# Interface edits in a nanobody designed against a DUF551 protein

The target was a DUF551 domain-containing protein from Enterobacterales.

Target sequence: MNWTSVKFKMPETTKMISWFIVNTAKGVGVTTYSPLDGFSTTVFIDNSEYHGVEVTHWIPIPPPPAE

Starting nanobody (VHH), numbered sequentially along the chain: EVQLVESGGGLVKPGGSLRLSCAASGFTFNDYHMAWFRQAPGKEREFVSAINSRGTTLYADSVKGRFTISRDNAKNSLYLQMNSLRAEDTAVYYCAAGLMTPSGFEWDYWGQGTLVTVSS

In silico complex, binder last:
Amino acid sequence: MNWTSVKFKMPETTKMISWFIVNTAKGVGVTTYSPLDGFSTTVFIDNSEYHGVEVTHWIPIPPPPAE
Amino acid sequence: EVQLVESGGGLVKPGGSLRLSCAASGFTFNDYHMAWFRQAPGKEREFVSAINSRGTTLYADSVKGRFTISRDNAKNSLYLQMNSLRAEDTAVYYCAAGLMTPSGFEWDYWGQGTLVTVSS
């Protein structure tokens, strides 16, 4: 898995909301993406919630291991 | 009490046009994402189109270029202009509403549906 810059492309999905691993100026965390709204600017890093935070790069959350 | 009431369905020949309306009440319409879904006999309900509170739109590939979603926030109304209709567009069309949050989204409210039949 590699980081994808939002400057090159956004996630391709038909789901109204999906979770992604994201890079931000506040650090690496998770947030949601919608094809209608883009990435949420509320980003979750560790046990904290940050508002007004822009996503610069994203990675899809991998599926659970096949065990 | 939340209500979504669709109208404008009917019988139309292939190549024809219809305009569906959805009248909404009981919630803050301006804050909600709105959508049209459809369900043909014997099939699962499928996404047709959505529009967010700012007017950004999304279309299923099967309807792009033929259908246009719009909303009138002053009238609490959602519309679907359907052009170049085909037999496979025959379905019950449903209006839906959902509120986007940073951590969750569901289509919370649904209408009863309006039937569109495209037949020679």

All structures and binding changes described here are computational predictions, not experimental observations.

## 1. R54N/P102H

Relative to the starting template, R54N/P102H was computed to be strongly unfavorable. Binder R54 in CDR2 had only grazed target D37, whereas P102 in CDR3 had rested against target T42 and hydrogen-bonded through its backbone to target T32. The candidate had no reliable pose, and the effects of the edits could not be separated.

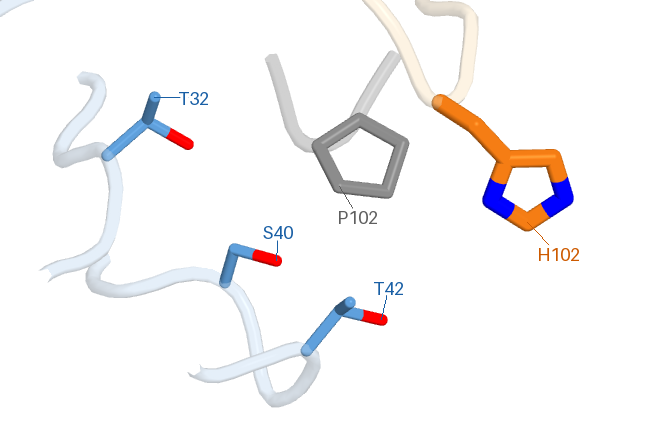
P102H near target T32, S40 and T42, with the old side chain gray, the new one orange and target residues blue. Each close-up shows one of several predicted models, with close polar atoms joined by dashes; the discussion ignores those that don't recur across predictions.

## 2. M100L

With M100L in CDR3, the modelled interface deteriorated sharply. The methionine had lain against target M16 and I17, and the leucine candidate could not be placed with confidence. Hydrophobicity alone was apparently insufficient, perhaps because branched leucine lacks methionine's reach and flexibility.

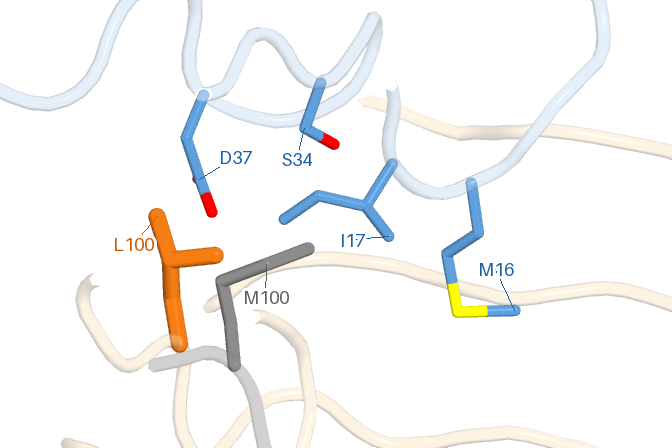
M100L with target M16, I17, S34 and D37.

## 3. S103V

The CDR3 edit S103V was computed to be favorable. Serine had contacted target W19; valine kept that contact and also reached target F44. A small nonpolar side chain probably suited these aromatic strand residues better than a hydroxyl did. This candidate became the template.

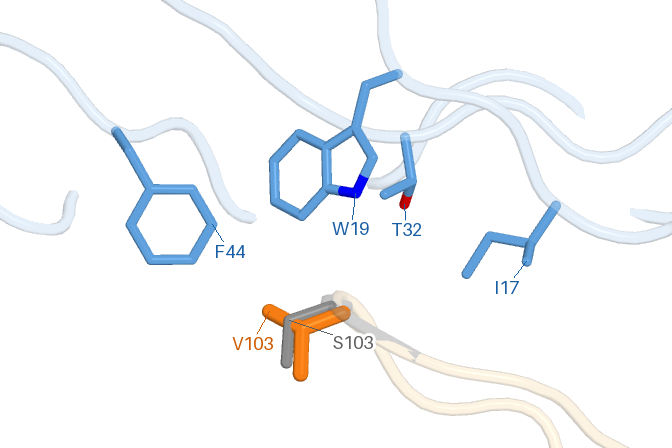
S103V with target I17, W19, T32 and F44.

## 4. H33Y

The modelled interface deteriorated with H33Y in CDR1. Like histidine, tyrosine contacted target L36 and hydrogen-bonded to target D37, and it now also pressed against D37. Binder A50 and L58 gained contacts with target M16 and T14, respectively. These gains did not explain the result, and the template kept H33.

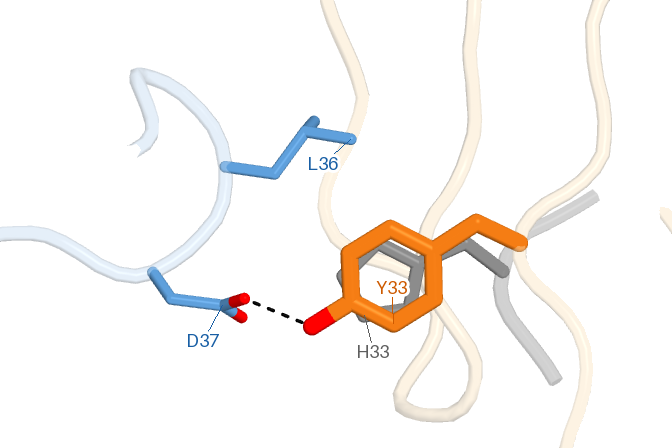
H33Y with target L36 and D37.

## 5. T56I

T56I in CDR2 was computed to be unfavorable. Isoleucine settled against target L36, which threonine had only brushed. Binder F37 and F47 gained contact with target M16, as did binder L58 with target T14. However, binder N52 lost its packing against target L36 and its hydrogen bond to target D37, which may have outweighed the gains.

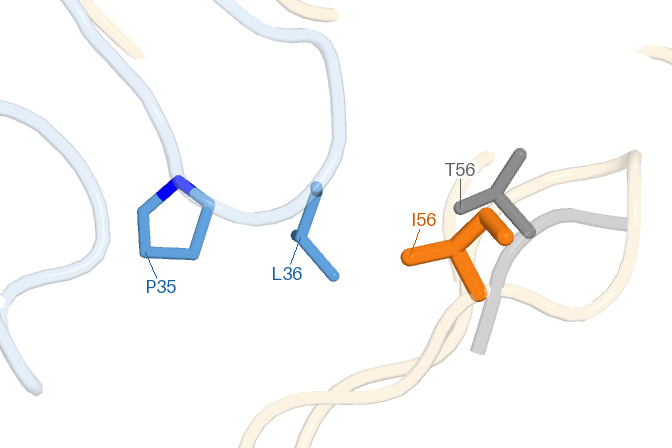
T56I with target P35 and L36.

## 6. H33R

H33R caused a large deterioration of the modelled interface. Arginine touched target M16 and L36 but lacked histidine's hydrogen bond to target D37, despite its complementary charge. Binder M100 also lost contact with target I17, and binder P102 its backbone bond to target T32, suggesting that the disturbance spread to CDR3.

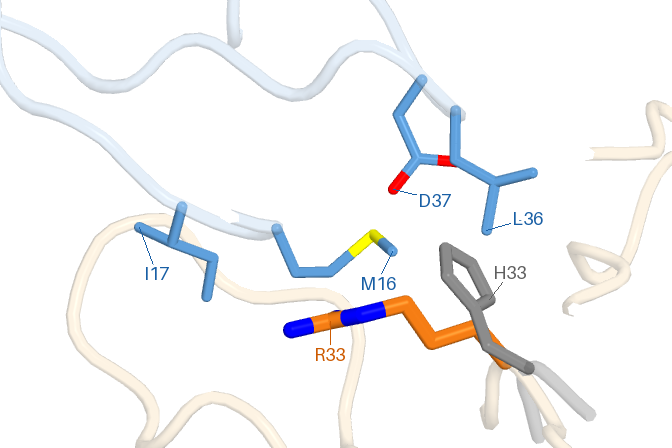
H33R with target M16, I17, L36 and D37.

## 7. M100G

M100G was computed to be highly unfavorable. Glycine removed the side chain that had covered target M16 and I17, and no dependable pose emerged. Lost packing and a more flexible CDR3 were both plausible causes.

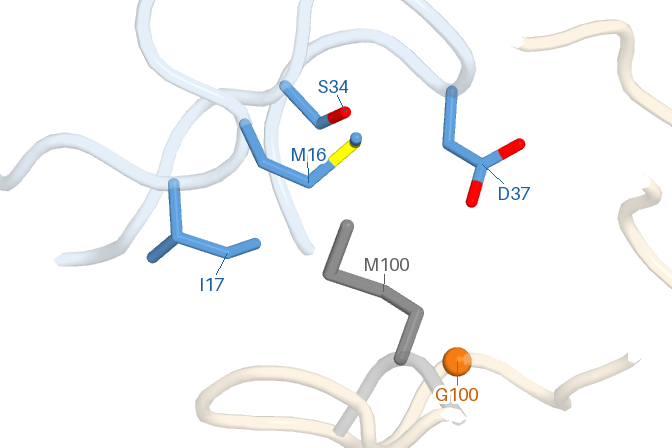
M100G with target M16, I17, S34 and D37.

## 8. T56R

T56R left the modelled interface essentially unchanged. Arginine made fuller contact with target L36 than threonine had, but closer packing here seemed to offer little. The template was retained.

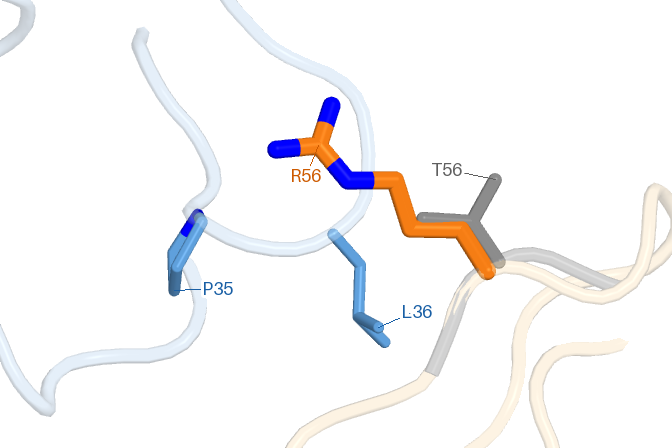
T56R with target P35 and L36.

## 9. T56S/F105Y

The combination T56S/F105Y was computed to be strongly unfavorable. Binder position 56 stayed at the margin of target L36. In CDR3, tyrosine preserved phenylalanine's contacts with target M16 and I17, extended to target S34, L36 and D37, and hydrogen-bonded to S34 and D37.

Although other contacts also formed, binder H33 lost its packing against target L36, and binder M100 lost target I17 while gaining D37. Accommodating the new hydroxyl may have displaced these residues, but neither edit was tested alone.

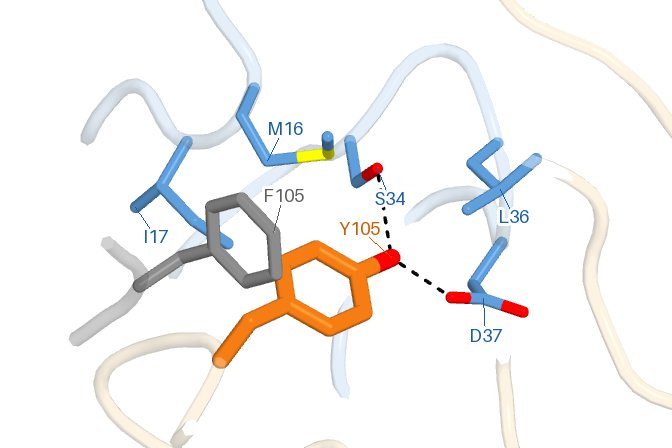
F105Y with target M16, I17, S34, L36 and D37.

## 10. T56Y

T56Y was computed to be roughly neutral and was not carried forward. Tyrosine, like threonine, only skimmed target L36, consistent with a peripheral position that had room for a ring but little use for it.

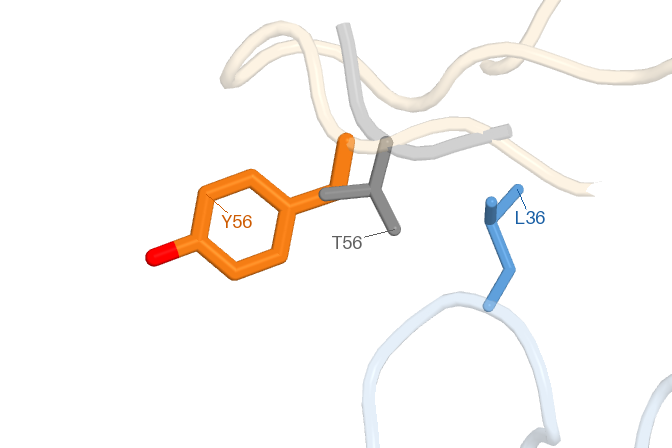
T56Y with target L36.

## 11. H33L/A50N

The modelled interface deteriorated severely with H33L/A50N. Leucine could not reproduce the hydrogen bond from binder H33 to target D37, while asparagine added polar bulk in CDR2 where alanine had lightly touched target L36. The pose was uncertain, and either edit could have been responsible.

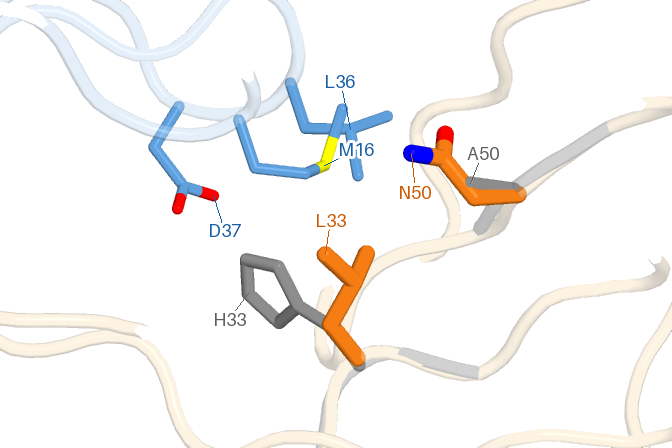
H33L/A50N laid onto the template's pose, with target M16, L36 and D37.

## 12. P102N

P102N was computed to be unfavorable. Asparagine retained the backbone bond to target T32 and the contact with target T42, and added a hydrogen bond to T42. Binder M100, however, lost contact with target I17. Proline's restraint of the loop may have mattered more than the added bond.

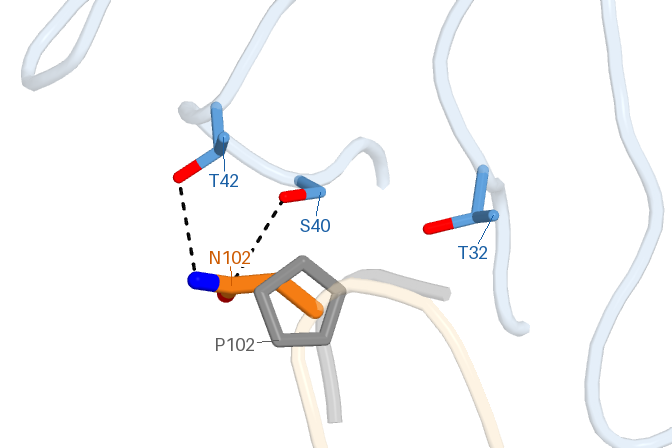
P102N with target T32, S40 and T42.

## 13. H33N

After H33N, the modelled interface deteriorated greatly, and the binder could not be positioned reliably. Asparagine can donate hydrogen bonds, but it may have been too small to both bond to target D37 and cover target L36 as histidine had.

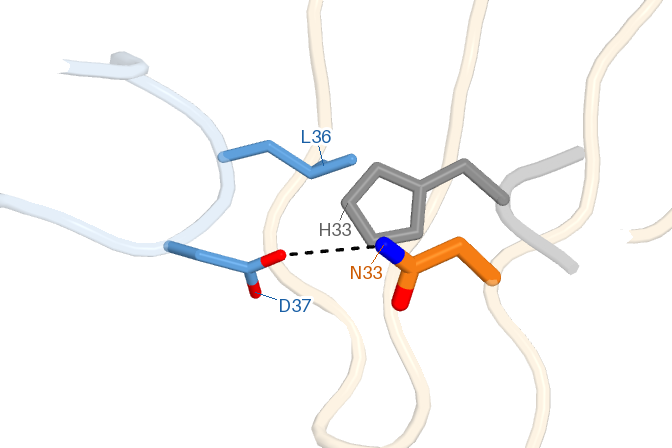
H33N with target L36 and D37.

## 14. N52I

The CDR2 edit N52I was computed to be very unfavorable. Asparagine had leaned against target L36 and hydrogen-bonded to its backbone and to target D37. The isoleucine side chain can form neither bond, a likely reason that no convincing pose was found.

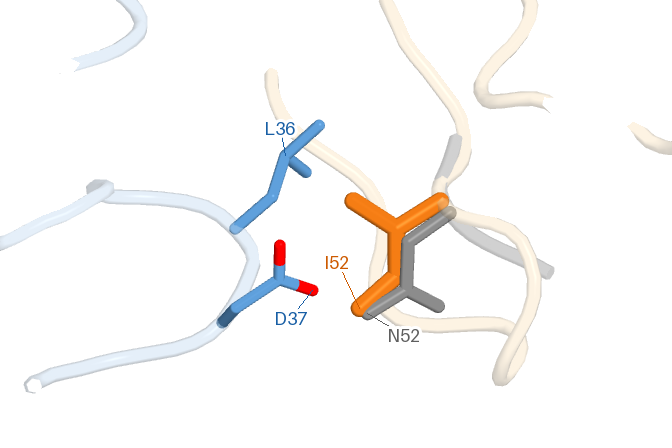
N52I laid onto the template's pose, with target L36 and D37.

## 15. P102D/V103E

With P102D/V103E, the modelled interface deteriorated. Proline had engaged target T32 and T42, and valine target W19 and F44; neither replacement held a persistent contact, although binder F47 and L58 reached target T14. The carboxylates were probably ill suited to this uncharged, partly aromatic surface, but their separate effects were unresolved.

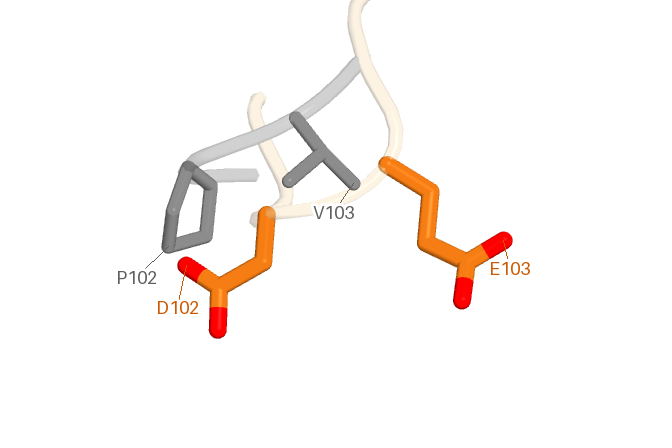
P102D/V103E, with the template laid onto the new pose and no target residue near enough to be drawn.

## 16. M100R/G104A

M100R/G104A was computed to be favorable. Arginine gave up methionine's contact with target M16 but kept target I17. It formed a salt bridge with target D37 and hydrogen bonds to the target's T32 side chain and T32 and G38 backbone. Binder A104, like glycine, scarcely met target I17.

Binder F47, A50 and L58 gained contacts with target M16, L36 and T14, respectively, while binder N52 lost its bond to target D37. Arginine plausibly combined the reach that leucine and glycine lacked with a complementary charged tip, although a contribution from A104 could not be excluded. Both edits entered the template.

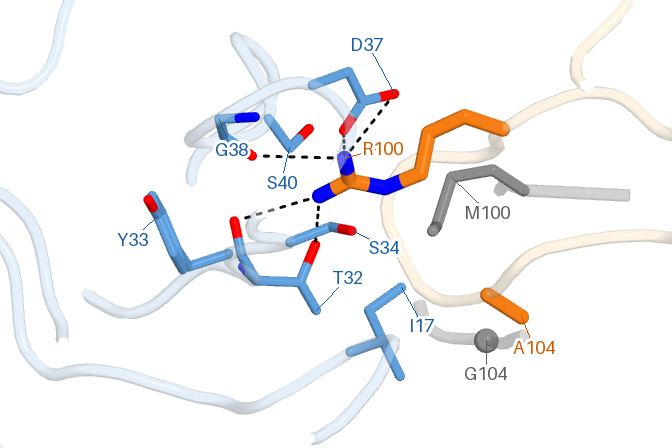
M100R/G104A with target I17, T32, Y33, S34, D37, G38 and S40.

## 17. H33Y

When H33Y was made in the updated template, the modelled interface improved. Tyrosine preserved histidine's contacts with target L36 and D37, including the hydrogen bond to D37. Framework residue F37 gained contact with target M16, and binder T56 lost contact with target L36.

The same edit had been unfavorable in candidate 4, so its value appeared to depend on M100R/G104A, possibly because R100 now shared target D37. The contacts alone did not settle this. The candidate became the template.

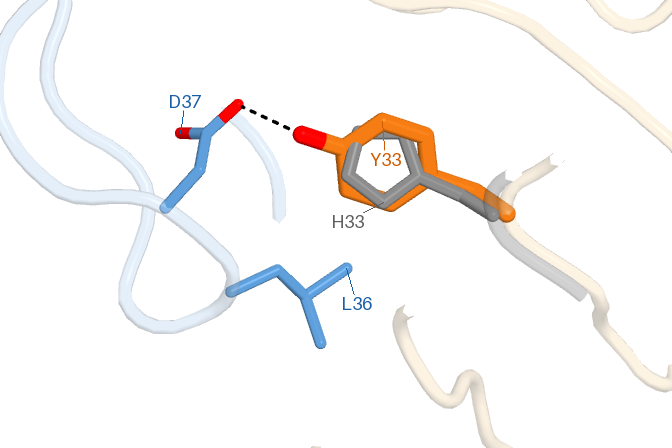
H33Y with target L36 and D37.

## 18. V103T

V103T was computed to be unfavorable. Threonine still contacted target W19 and F44, but it replaced a methyl with a hydroxyl, which, as with serine, probably suited the rings less well. Binder Y33 gained target M16, and binder N52 regained packing with target L36 and its bond to target D37. Meanwhile, binder F37 and F47 lost target M16, and binder A50 lost target L36. Valine was retained.

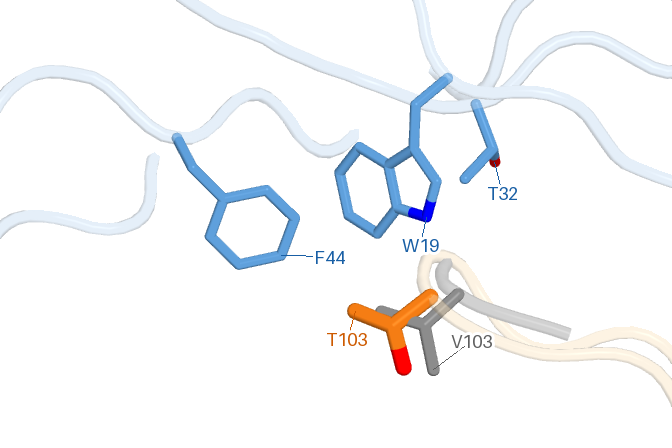
V103T with target W19, T32 and F44.

## Final design and target preferences

The best design was candidate 17, carrying H33Y/M100R/S103V/G104A. Its interface was predicted with confidence and was computed to be far more favorable than the starting one.

Final sequence: EVQLVESGGGLVKPGGSLRLSCAASGFTFNDYYMAWFRQAPGKEREFVSAINSRGTTLYADSVKGRFTISRDNAKNSLYLQMNSLRAEDTAVYYCAAGLRTPVAFEWDYWGQGTLVTVSS

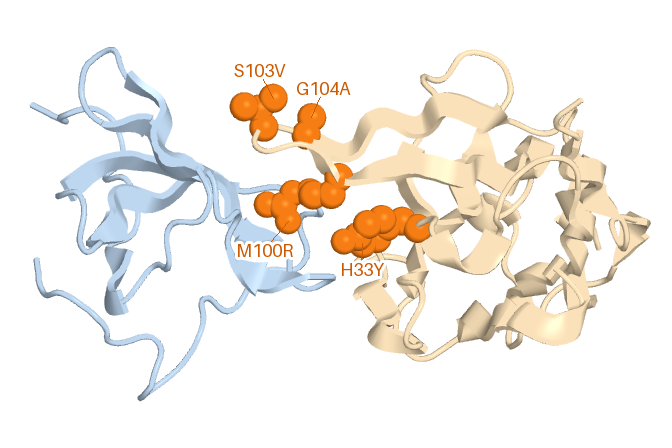
The final complex, with the target pale blue, the binder pale orange and side chains that differ from the start as orange spheres.

The predictions favored a binder that supplied polar partners for target D37 and the nearby backbone, surrounded by nonpolar packing. The polar partners were arginine at binder position 100 (tested only with A104), a hydrogen-bonding ring at 33, and asparagine at 52, which bonded to the backbone of target L36. Tyrosine surpassed histidine at 33 only once M100R/G104A was present.

For packing, the predictions favored proline at binder position 102 beside target T32 and T42, and valine at 103 against target W19 and F44. Binder F37, F47, L58, F105 and W107 surrounded target M16, although none was edited in isolation. Binder position 56 tolerated arginine and tyrosine, but no replacement there helped.

The predictions argued against leucine or glycine at binder position 100, arginine or asparagine at 33, isoleucine at 52 or 56, loss of proline at 102, and polar side chains at 103. Added contacts did not by themselves improve predicted binding, particularly when existing ones were lost.